# Substitutions in a nanobody designed against a VOC family protein

The target is a bacterial VOC family protein, or possibly one domain of it: MEFFSTVHFISGHHLDVIIEADNLEAAVQWWQEQLSQEKPVLAWRGFSPKRPVVINTENVAYVDSIERARPETELRHPTPFGTP

The starting nanobody, numbered sequentially along its chain: QVQLVESGGGSVQAGGSLRLSCAASGSTSSIKRMGWYRQAPGKQRELVAAITSSGKTYYADFVKGRFTISRDNAKNTVYLQMNSLKPEDTAVYYCKAVQINNDPTLMIYRYWGQGTQVTVSS

Computed backbone of the complex, before any changes:
Amino acid sequence: MEFFSTVHFISGHHLDVIIEADNLEAAVQWWQEQLSQEKPVLAWRGFSPKRPVVINTENVAYVDSIERARPETELRHPTPFGTP
Amino acid sequence: QVQLVESGGGSVQAGGSLRLSCAASGSTSSIKRMGWYRQAPGKQRELVAAITSSGKTYYADFVKGRFTISRDNAKNTVYLQMNSLKPEDTAVYYCKAVQINNDPTLMIYRYWGQGTQVTVSS
Repeated sequence: MEFFSTVHFISGHHLDVIIEADNLEAAVQWWQEQLSQEKPVLAWRGFSPKRPVVINTENVAYVDSIERARPETELRHPTPFGTP
Repeated sequence: QVQLVESGGGSVQAGGSLRLSCAASGSTSSIKRMGWYRQAPGKQRELVAAITSSGKTYYADFVKGRFTISRDNAKNTVYLQMNSLKPEDTAVYYCKAVQINNDPTLMIYRYWGQGTQVTVSS
């Protein structure tokens, strides 16, 4: 399964990424392990195409918004203001 | 709100040994990694050794089995046993702790000690 995550950097910038895990608990545990190692970590952006991104975990302040990523075809409603 | 207190630094002749200690106090329950870094004058701070909350250890290549990191969970203290010391080991040694809180955000806190001088004379 794929999970969204918002990575917030010490600089104040953020980046939305995707990681793979078996369930939500595993996704959280994966982040805890990677963040504690303070080494570059591979994550993903986008779905079509899925593009690699390298995160320097030494520069991460916090990670939030960890939730299951679903194909866009599973979205029930477009947003009122953002739908093309 | 973690404080790190280093001890055990000092002067020693080449080939000698020192044992550094770093005691953590405060809200220590979610510390995931502790380790030692060093910085010599005019150089960048570099990792020496680290130990995770699960007991996994990491060493820099220059350690070459001369140093051993260990911990005492009951005292929230990590140790660096430094054997076969060389003049190039002369540096300020810093303790670092990485704390990760998960409620509901994964917050990373990084704490540094004030450093302890290690001087190795030939």

All the structures and binding outcomes here come from computation, and none has been measured.

1. With I108G, the modelled interface deteriorates sharply from the starting design, our initial baseline. Ile108, in the binder's CDR3, rests against the target's Leu35, Val60 and Tyr62 and shares a backbone hydrogen bond with Ala61. The mutant cannot be placed reliably on the target. Glycine probably both empties this hydrophobic site and loosens the backbone that pairs with the target's strand.

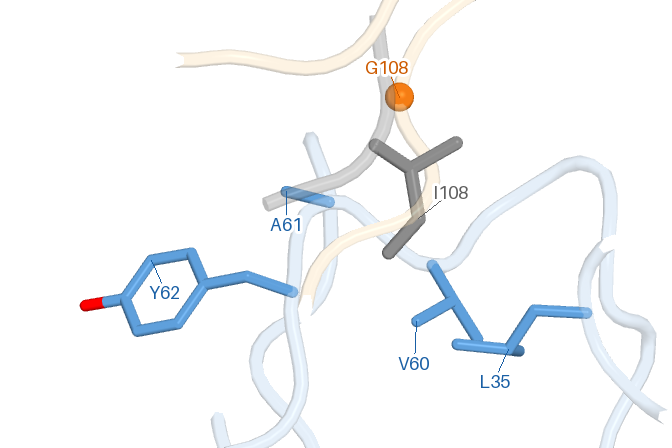
I108G beside target Leu35, Val60, Ala61 and Tyr62, with the old side chain gray, the new one orange and the target's residues blue. Throughout, dashed lines are the polar contacts of just the one model drawn; a bond that most other predictions lack is treated as absent in the text.

2. Y58G, in CDR2, leaves the prediction essentially unchanged, and the baseline stays. The binder's Tyr58 only grazes the target's Gln37 and Lys39, and glycine makes no lasting contact. Since a whole aromatic ring can go without apparent cost, it seems to contribute little here.

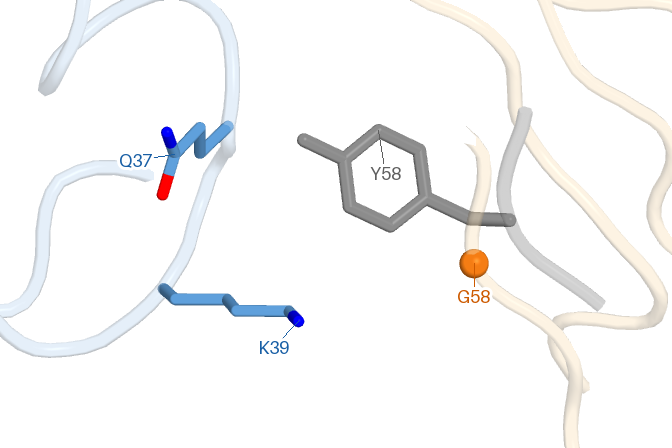
Y58G with target Gln37 and Lys39.

3. The mutant carrying M107P and I108L comes out far behind in the prediction. The binder's Met107 lay against the target's Tyr62, next to the strand pairing made by Ile108, and now no dependable pose emerges. Proline restricts the backbone, while leucine lacks the beta branching that suits an extended strand. Either could be responsible.

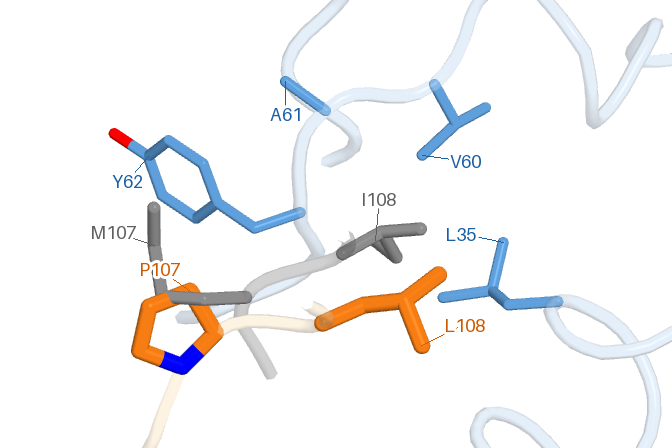
M107P and I108L near target Leu35, Val60, Ala61 and Tyr62.

4. R33K together with I108T is predicted to bind more weakly. In CDR1, Arg33 lies against the target's Ser36 and Gln37 and hydrogen bonds to their backbone. Lysine keeps the charge but offers fewer hydrogen bond donors, and threonine brings a hydroxyl into the hydrophobic site of Ile108. The pose is uncertain, and the two effects cannot be separated.

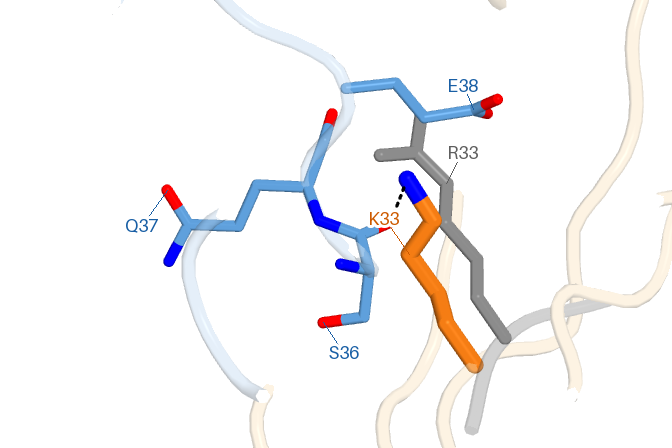
R33K with target Ser36, Gln37 and Glu38.

5. When R33L is made alone, the modelled interface deteriorates, and again no trustworthy pose is found. A leucine side chain cannot donate the hydrogen bonds that arginine gave to the backbone at the target's Ser36 and Gln37. The end of this helix appears to need a polar partner.

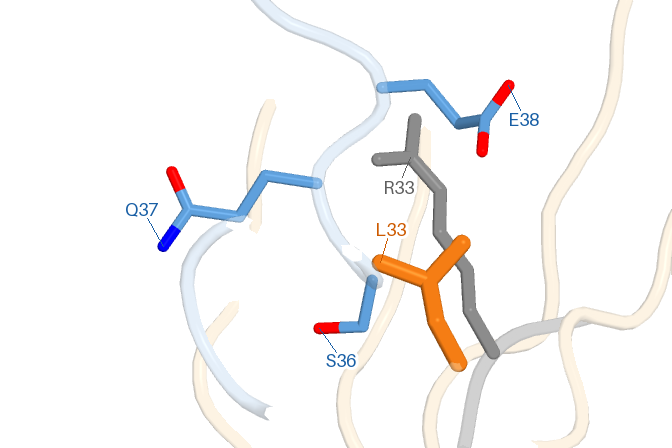
R33L beside target Ser36, Gln37 and Glu38.

6. Combining R33Y and L106F gives a mutant predicted to bind much more weakly. The binder's Leu106 nestles among the target's Val28, Trp31, Gln32, Leu35, Val63 and Ile66, with a backbone hydrogen bond to Val63. Phenylalanine may fit that pocket poorly, but the mutant has no settled pose, and losing Arg33 was already costly by itself.

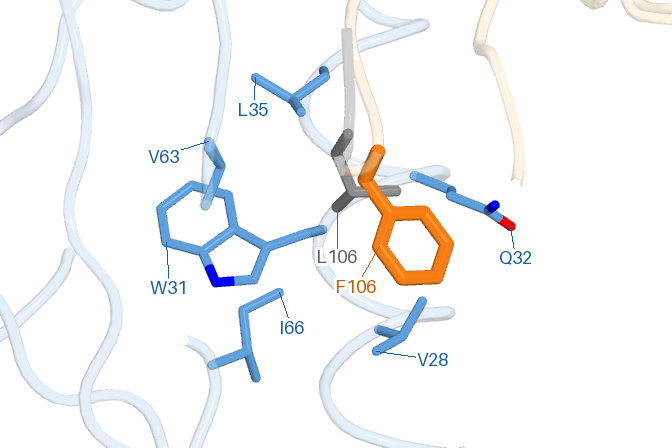
L106F, laid onto the earlier design's pose, among target Val28, Trp31, Gln32, Leu35, Val63 and Ile66.

7. Y58D comes out ahead in the prediction and becomes the baseline. Where tyrosine merely brushed the target's Lys39, aspartate forms a salt bridge with it. The binder's Lys56 also gains a salt bridge, to the target's Glu33. Because glycine at 58 made no difference, the benefit probably comes from adding a complementary charge rather than from removing the ring.

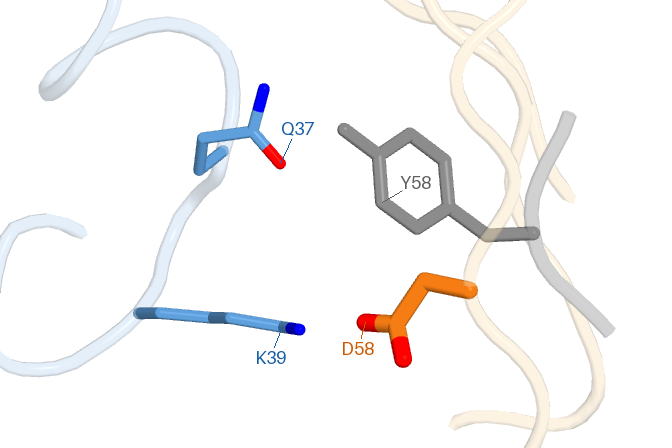
Y58D with target Gln37 and Lys39.

8. The modelled interface deteriorates badly under R33K and V98A, and the pose becomes unreliable. In the baseline, Arg33 hydrogen bonds to the backbone of the target's Gln37, while Val98 in CDR3 leans on the neighbouring Glu38. Shortening both side chains may leave this stretch of the target poorly supported, though the share of each is unknown.

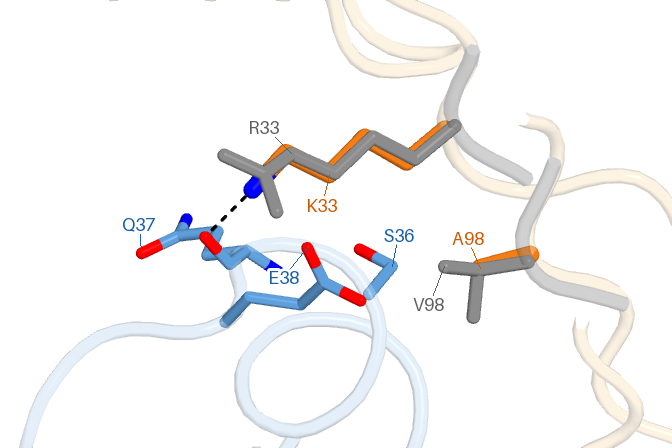
R33K and V98A near target Ser36, Gln37 and Glu38.

9. With M107R and I108V, the binder is predicted to bind more tightly, and both substitutions enter the baseline. Arg107 lies on the target's Tyr62 as methionine did. Val108 keeps its contact with Leu35 and its backbone bond to Ala61, but no longer reaches Val60 or Tyr62. Nearby, the binder's Leu106 exchanges contact with the target's Val63 for Val28. Valine retains the beta branching that suits a strand, yet these contacts do not clearly explain the gain or assign it to either substitution.

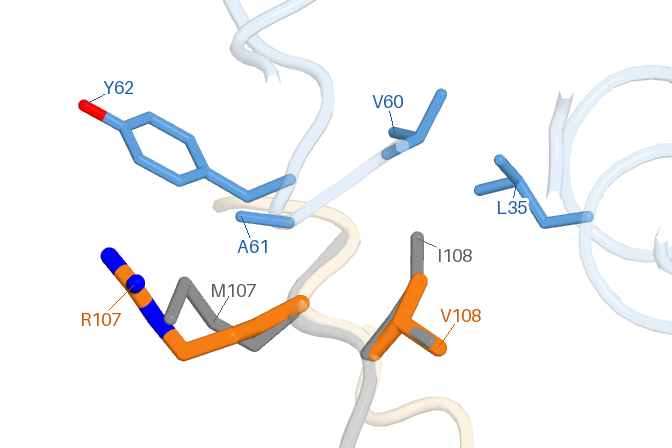
M107R and I108V beside target Leu35, Val60, Ala61 and Tyr62.

10. V108F puts the mutant far behind in the prediction, without a credible pose. The binder's Val108 sits against the target's Leu35 and Ala61, where a helix meets a strand. A phenyl ring is probably too bulky to fit while the backbones remain paired. Read alongside I108G, this suggests a narrow range of acceptable sizes.

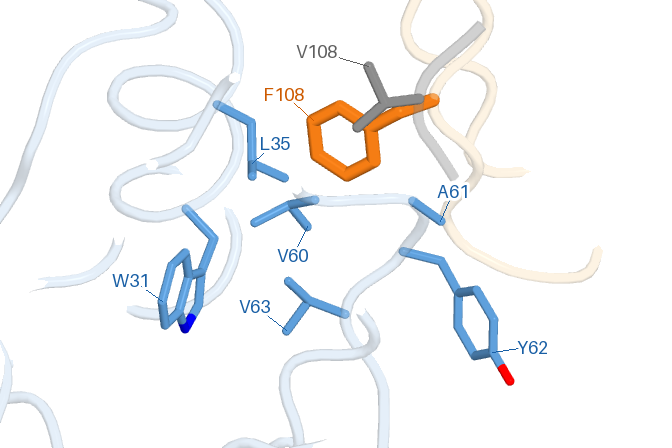
V108F, laid onto the earlier design's pose, with target Trp31, Leu35, Val60, Ala61, Tyr62 and Val63.

11. Much weaker binding is predicted for K56R with R110H, and the mutant's placement is uncertain. In the current baseline, Lys56 in CDR2 hardly reaches the target's Gln37. Arg110 in CDR3 does far more, forming a salt bridge with the target's Glu38 and hydrogen bonds to the backbone of Thr57, Glu58 and Val60. Histidine is shorter and mostly uncharged, making it the likelier cause, although it is not tested alone.

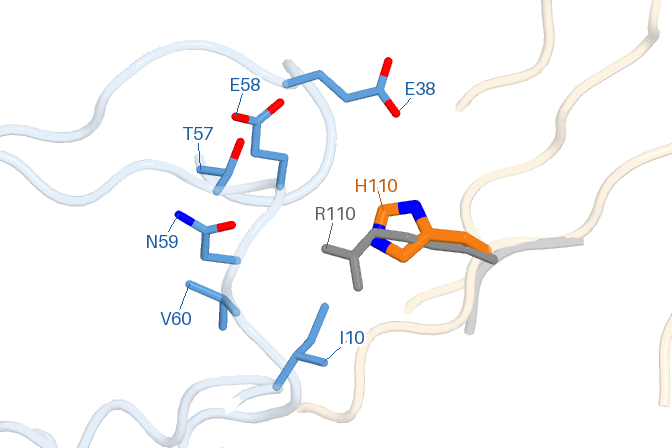
R110H among target Ile10, Glu38, Thr57, Glu58, Asn59 and Val60.

12. L106N makes the modelled interface deteriorate severely, leaving no reliable pose. The binder's Leu106 was seated against the target's Val28, Trp31, Gln32 and Leu35. Asparagine is similar in size, but burying its amide costs hydrogen bonds to water that a largely hydrophobic pocket is unlikely to replace. Size alone does not seem to be enough here.

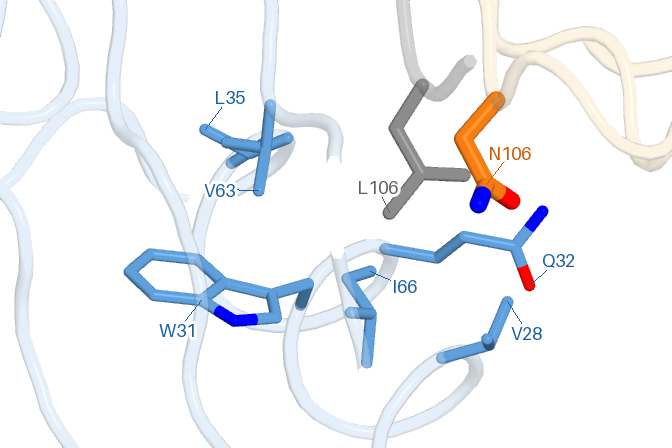
L106N, laid onto the earlier design's pose, among target Val28, Trp31, Gln32, Leu35, Val63 and Ile66.

13. The pair R33K and V108I comes out behind in the prediction. Lys33 hydrogen bonds to the backbone of the target's Ser36 as well as Gln37, and adds a salt bridge to Glu38. Ile108 regains contact with the target's Val60 and keeps the backbone bond to Ala61. These contacts look favorable and do not explain the loss, a reminder that extra contacts need not improve a design.

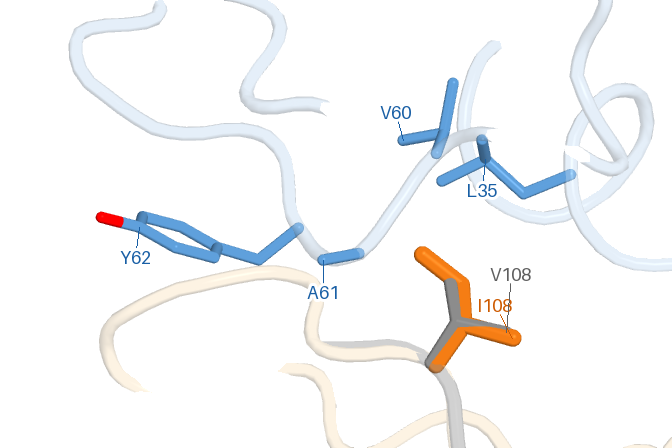
V108I with target Leu35, Val60, Ala61 and Tyr62.

14. With N101L and N102Y in CDR3, the modelled interface improves, and both are carried into the baseline. The binder's Asn102 only skimmed the target's Val28 and Gln32, whereas Tyr102 settles against Val28, plausibly covering more of that hydrophobic side chain. Position 101 has no persistent target contact before or after. Tyrosine is the more visible explanation, but an effect of leucine on the loop cannot be excluded.

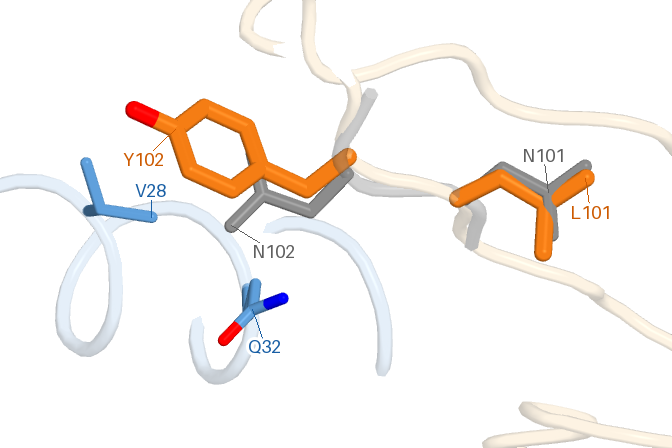
N101L and N102Y near target Val28 and Gln32.

15. Y102F with R110H is predicted to bind far more weakly. Phe102 still rests on the target's Val28, but His110 makes only glancing contact with Glu38, Thr57, Glu58 and Val60, losing arginine's salt bridge and backbone hydrogen bonds. The binder's Arg33 and framework Tyr37 now bond to Glu38, while Arg33 slips off the target's Ser36 and Leu106 off Leu35. As in mutant 11, losing Arg110 is the probable cause, and new partners for Glu38 do not appear to compensate.

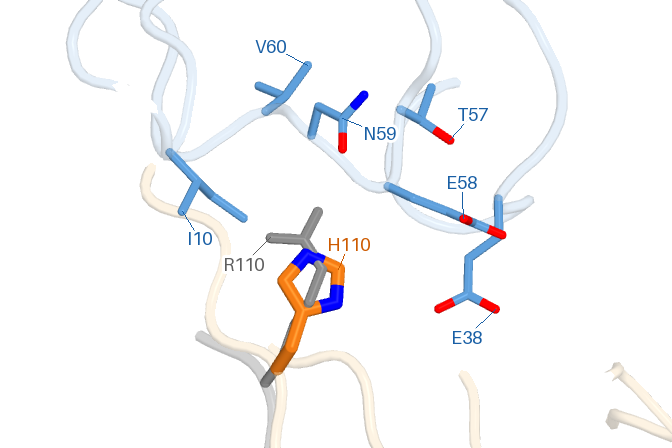
R110H with target Ile10, Glu38, Thr57, Glu58, Asn59 and Val60.

16. After T105S and R107W, the design falls behind in the prediction. The binder's Thr105 touches the target's Tyr62 and Asp64, while serine, lacking the methyl group, keeps only Asp64. Trp107 lies against Tyr62, which Arg107 scarcely touches in this baseline. The new aromatic contact may not repay the lost threonine contact, or tryptophan may carry its own cost.

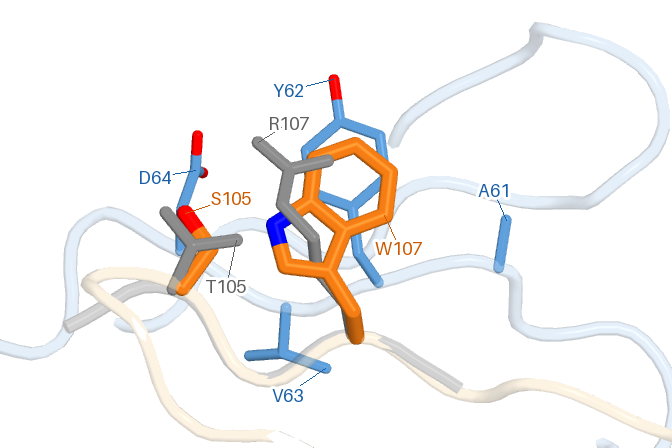
T105S and R107W along target Ala61, Tyr62, Val63 and Asp64.

17. The modelled interface also deteriorates with Y102L and R107V. Leu102 makes only faint contact with the target's Val28, where tyrosine sat firmly. Val107 gains contact with the target's Tyr62 as the binder's Thr105 loses it. Reduced cover of Val28 is one plausible cause, and once more a closer contact from position 107 comes with no overall gain.

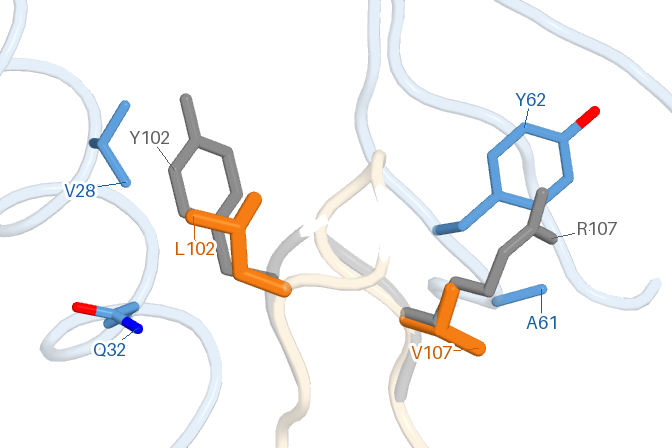
Y102L and R107V with target Val28, Gln32, Ala61 and Tyr62.

18. Y102T and T105I leave the mutant far behind in the prediction. Thr102 loses the target's Val28 and just brushes Gln32, while Ile105 keeps threonine's contacts with Tyr62 and Asp64. The binder's Leu106 regains the target's Val63, but Arg110 loses its hydrogen bond to the Glu58 backbone. Uncovering Val28 may hurt, as may placing a wholly nonpolar side chain beside the charged Asp64.

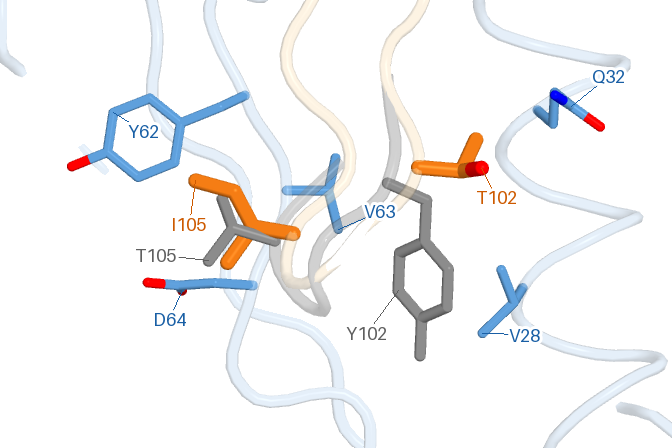
T105I and Y102T near target Val28, Gln32, Tyr62, Val63 and Asp64.

19. For Y102F with L106G, the prediction is much weaker binding. Gly106 keeps the backbone bond to the target's Val63 but gives up all of leucine's side-chain contacts. Phe102 now touches the target's Trp31, Gln32 and Ile66 as well as Val28, apparently moving into the vacated space, and the binder's Arg110 again loses its bond to Glu58. The ring seems a poor substitute for leucine in this pocket.

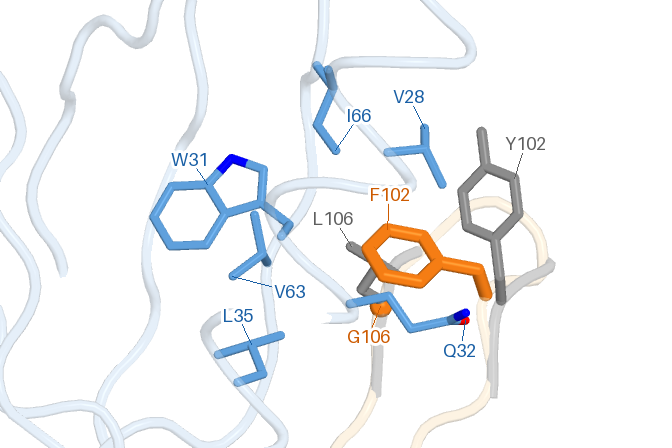
L106G and Y102F among target Val28, Trp31, Gln32, Leu35, Val63 and Ile66.

The best design overall is mutant 14, which carries Y58D, N101L, N102Y, M107R and I108V. It comes out far ahead of the starting design in the prediction, and its interface is modelled with confidence.

Its sequence is: QVQLVESGGGSVQAGGSLRLSCAASGSTSSIKRMGWYRQAPGKQRELVAAITSSGKTDYADFVKGRFTISRDNAKNTVYLQMNSLKPEDTAVYYCKAVQILYDPTLRVYRYWGQGTQVTVSS

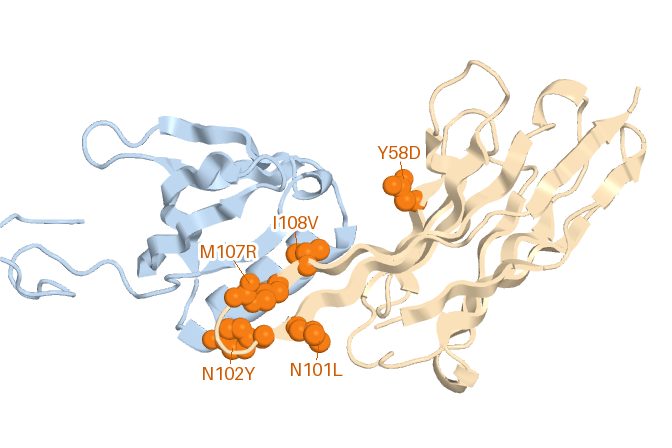
The whole final complex, with the target pale blue, the binder pale orange and the side chains that differ from the start as orange spheres.

Against this target, the predictions favor a CDR3 that pairs its backbone with the strand at Ala61 and Val63 while covering the hydrophobic face of the adjacent helix. Binder position 106 is best served by leucine, set among the target's Val28, Trp31, Gln32 and Leu35, and position 108 by a compact, beta-branched hydrophobic residue such as valine. The favored design also has an aromatic ring at 102 over the target's Val28 and threonine at 105 against Tyr62 and Asp64, with arginine at 107, although none of these is tested alone.

Around that core, the predictions favor long, positively charged donors and matched charges. The binder's Arg110 links the target's Glu38 to the backbone at Thr57, Glu58 and Val60, Arg33 bonds to the backbone at Gln37, and Asp58 pairs with Lys39. The binder's Lys96 and Val98 also meet Glu38, and Ile100 lies along the helix, though their individual importance is untested. The changes to avoid are glycine or a bulky ring at 108, a polar side chain at 106, and leucine at 33. Evidence from paired substitutions also argues against glycine at 106, proline at 107, a smaller side chain at 102, and replacing the arginine at 33 or 110.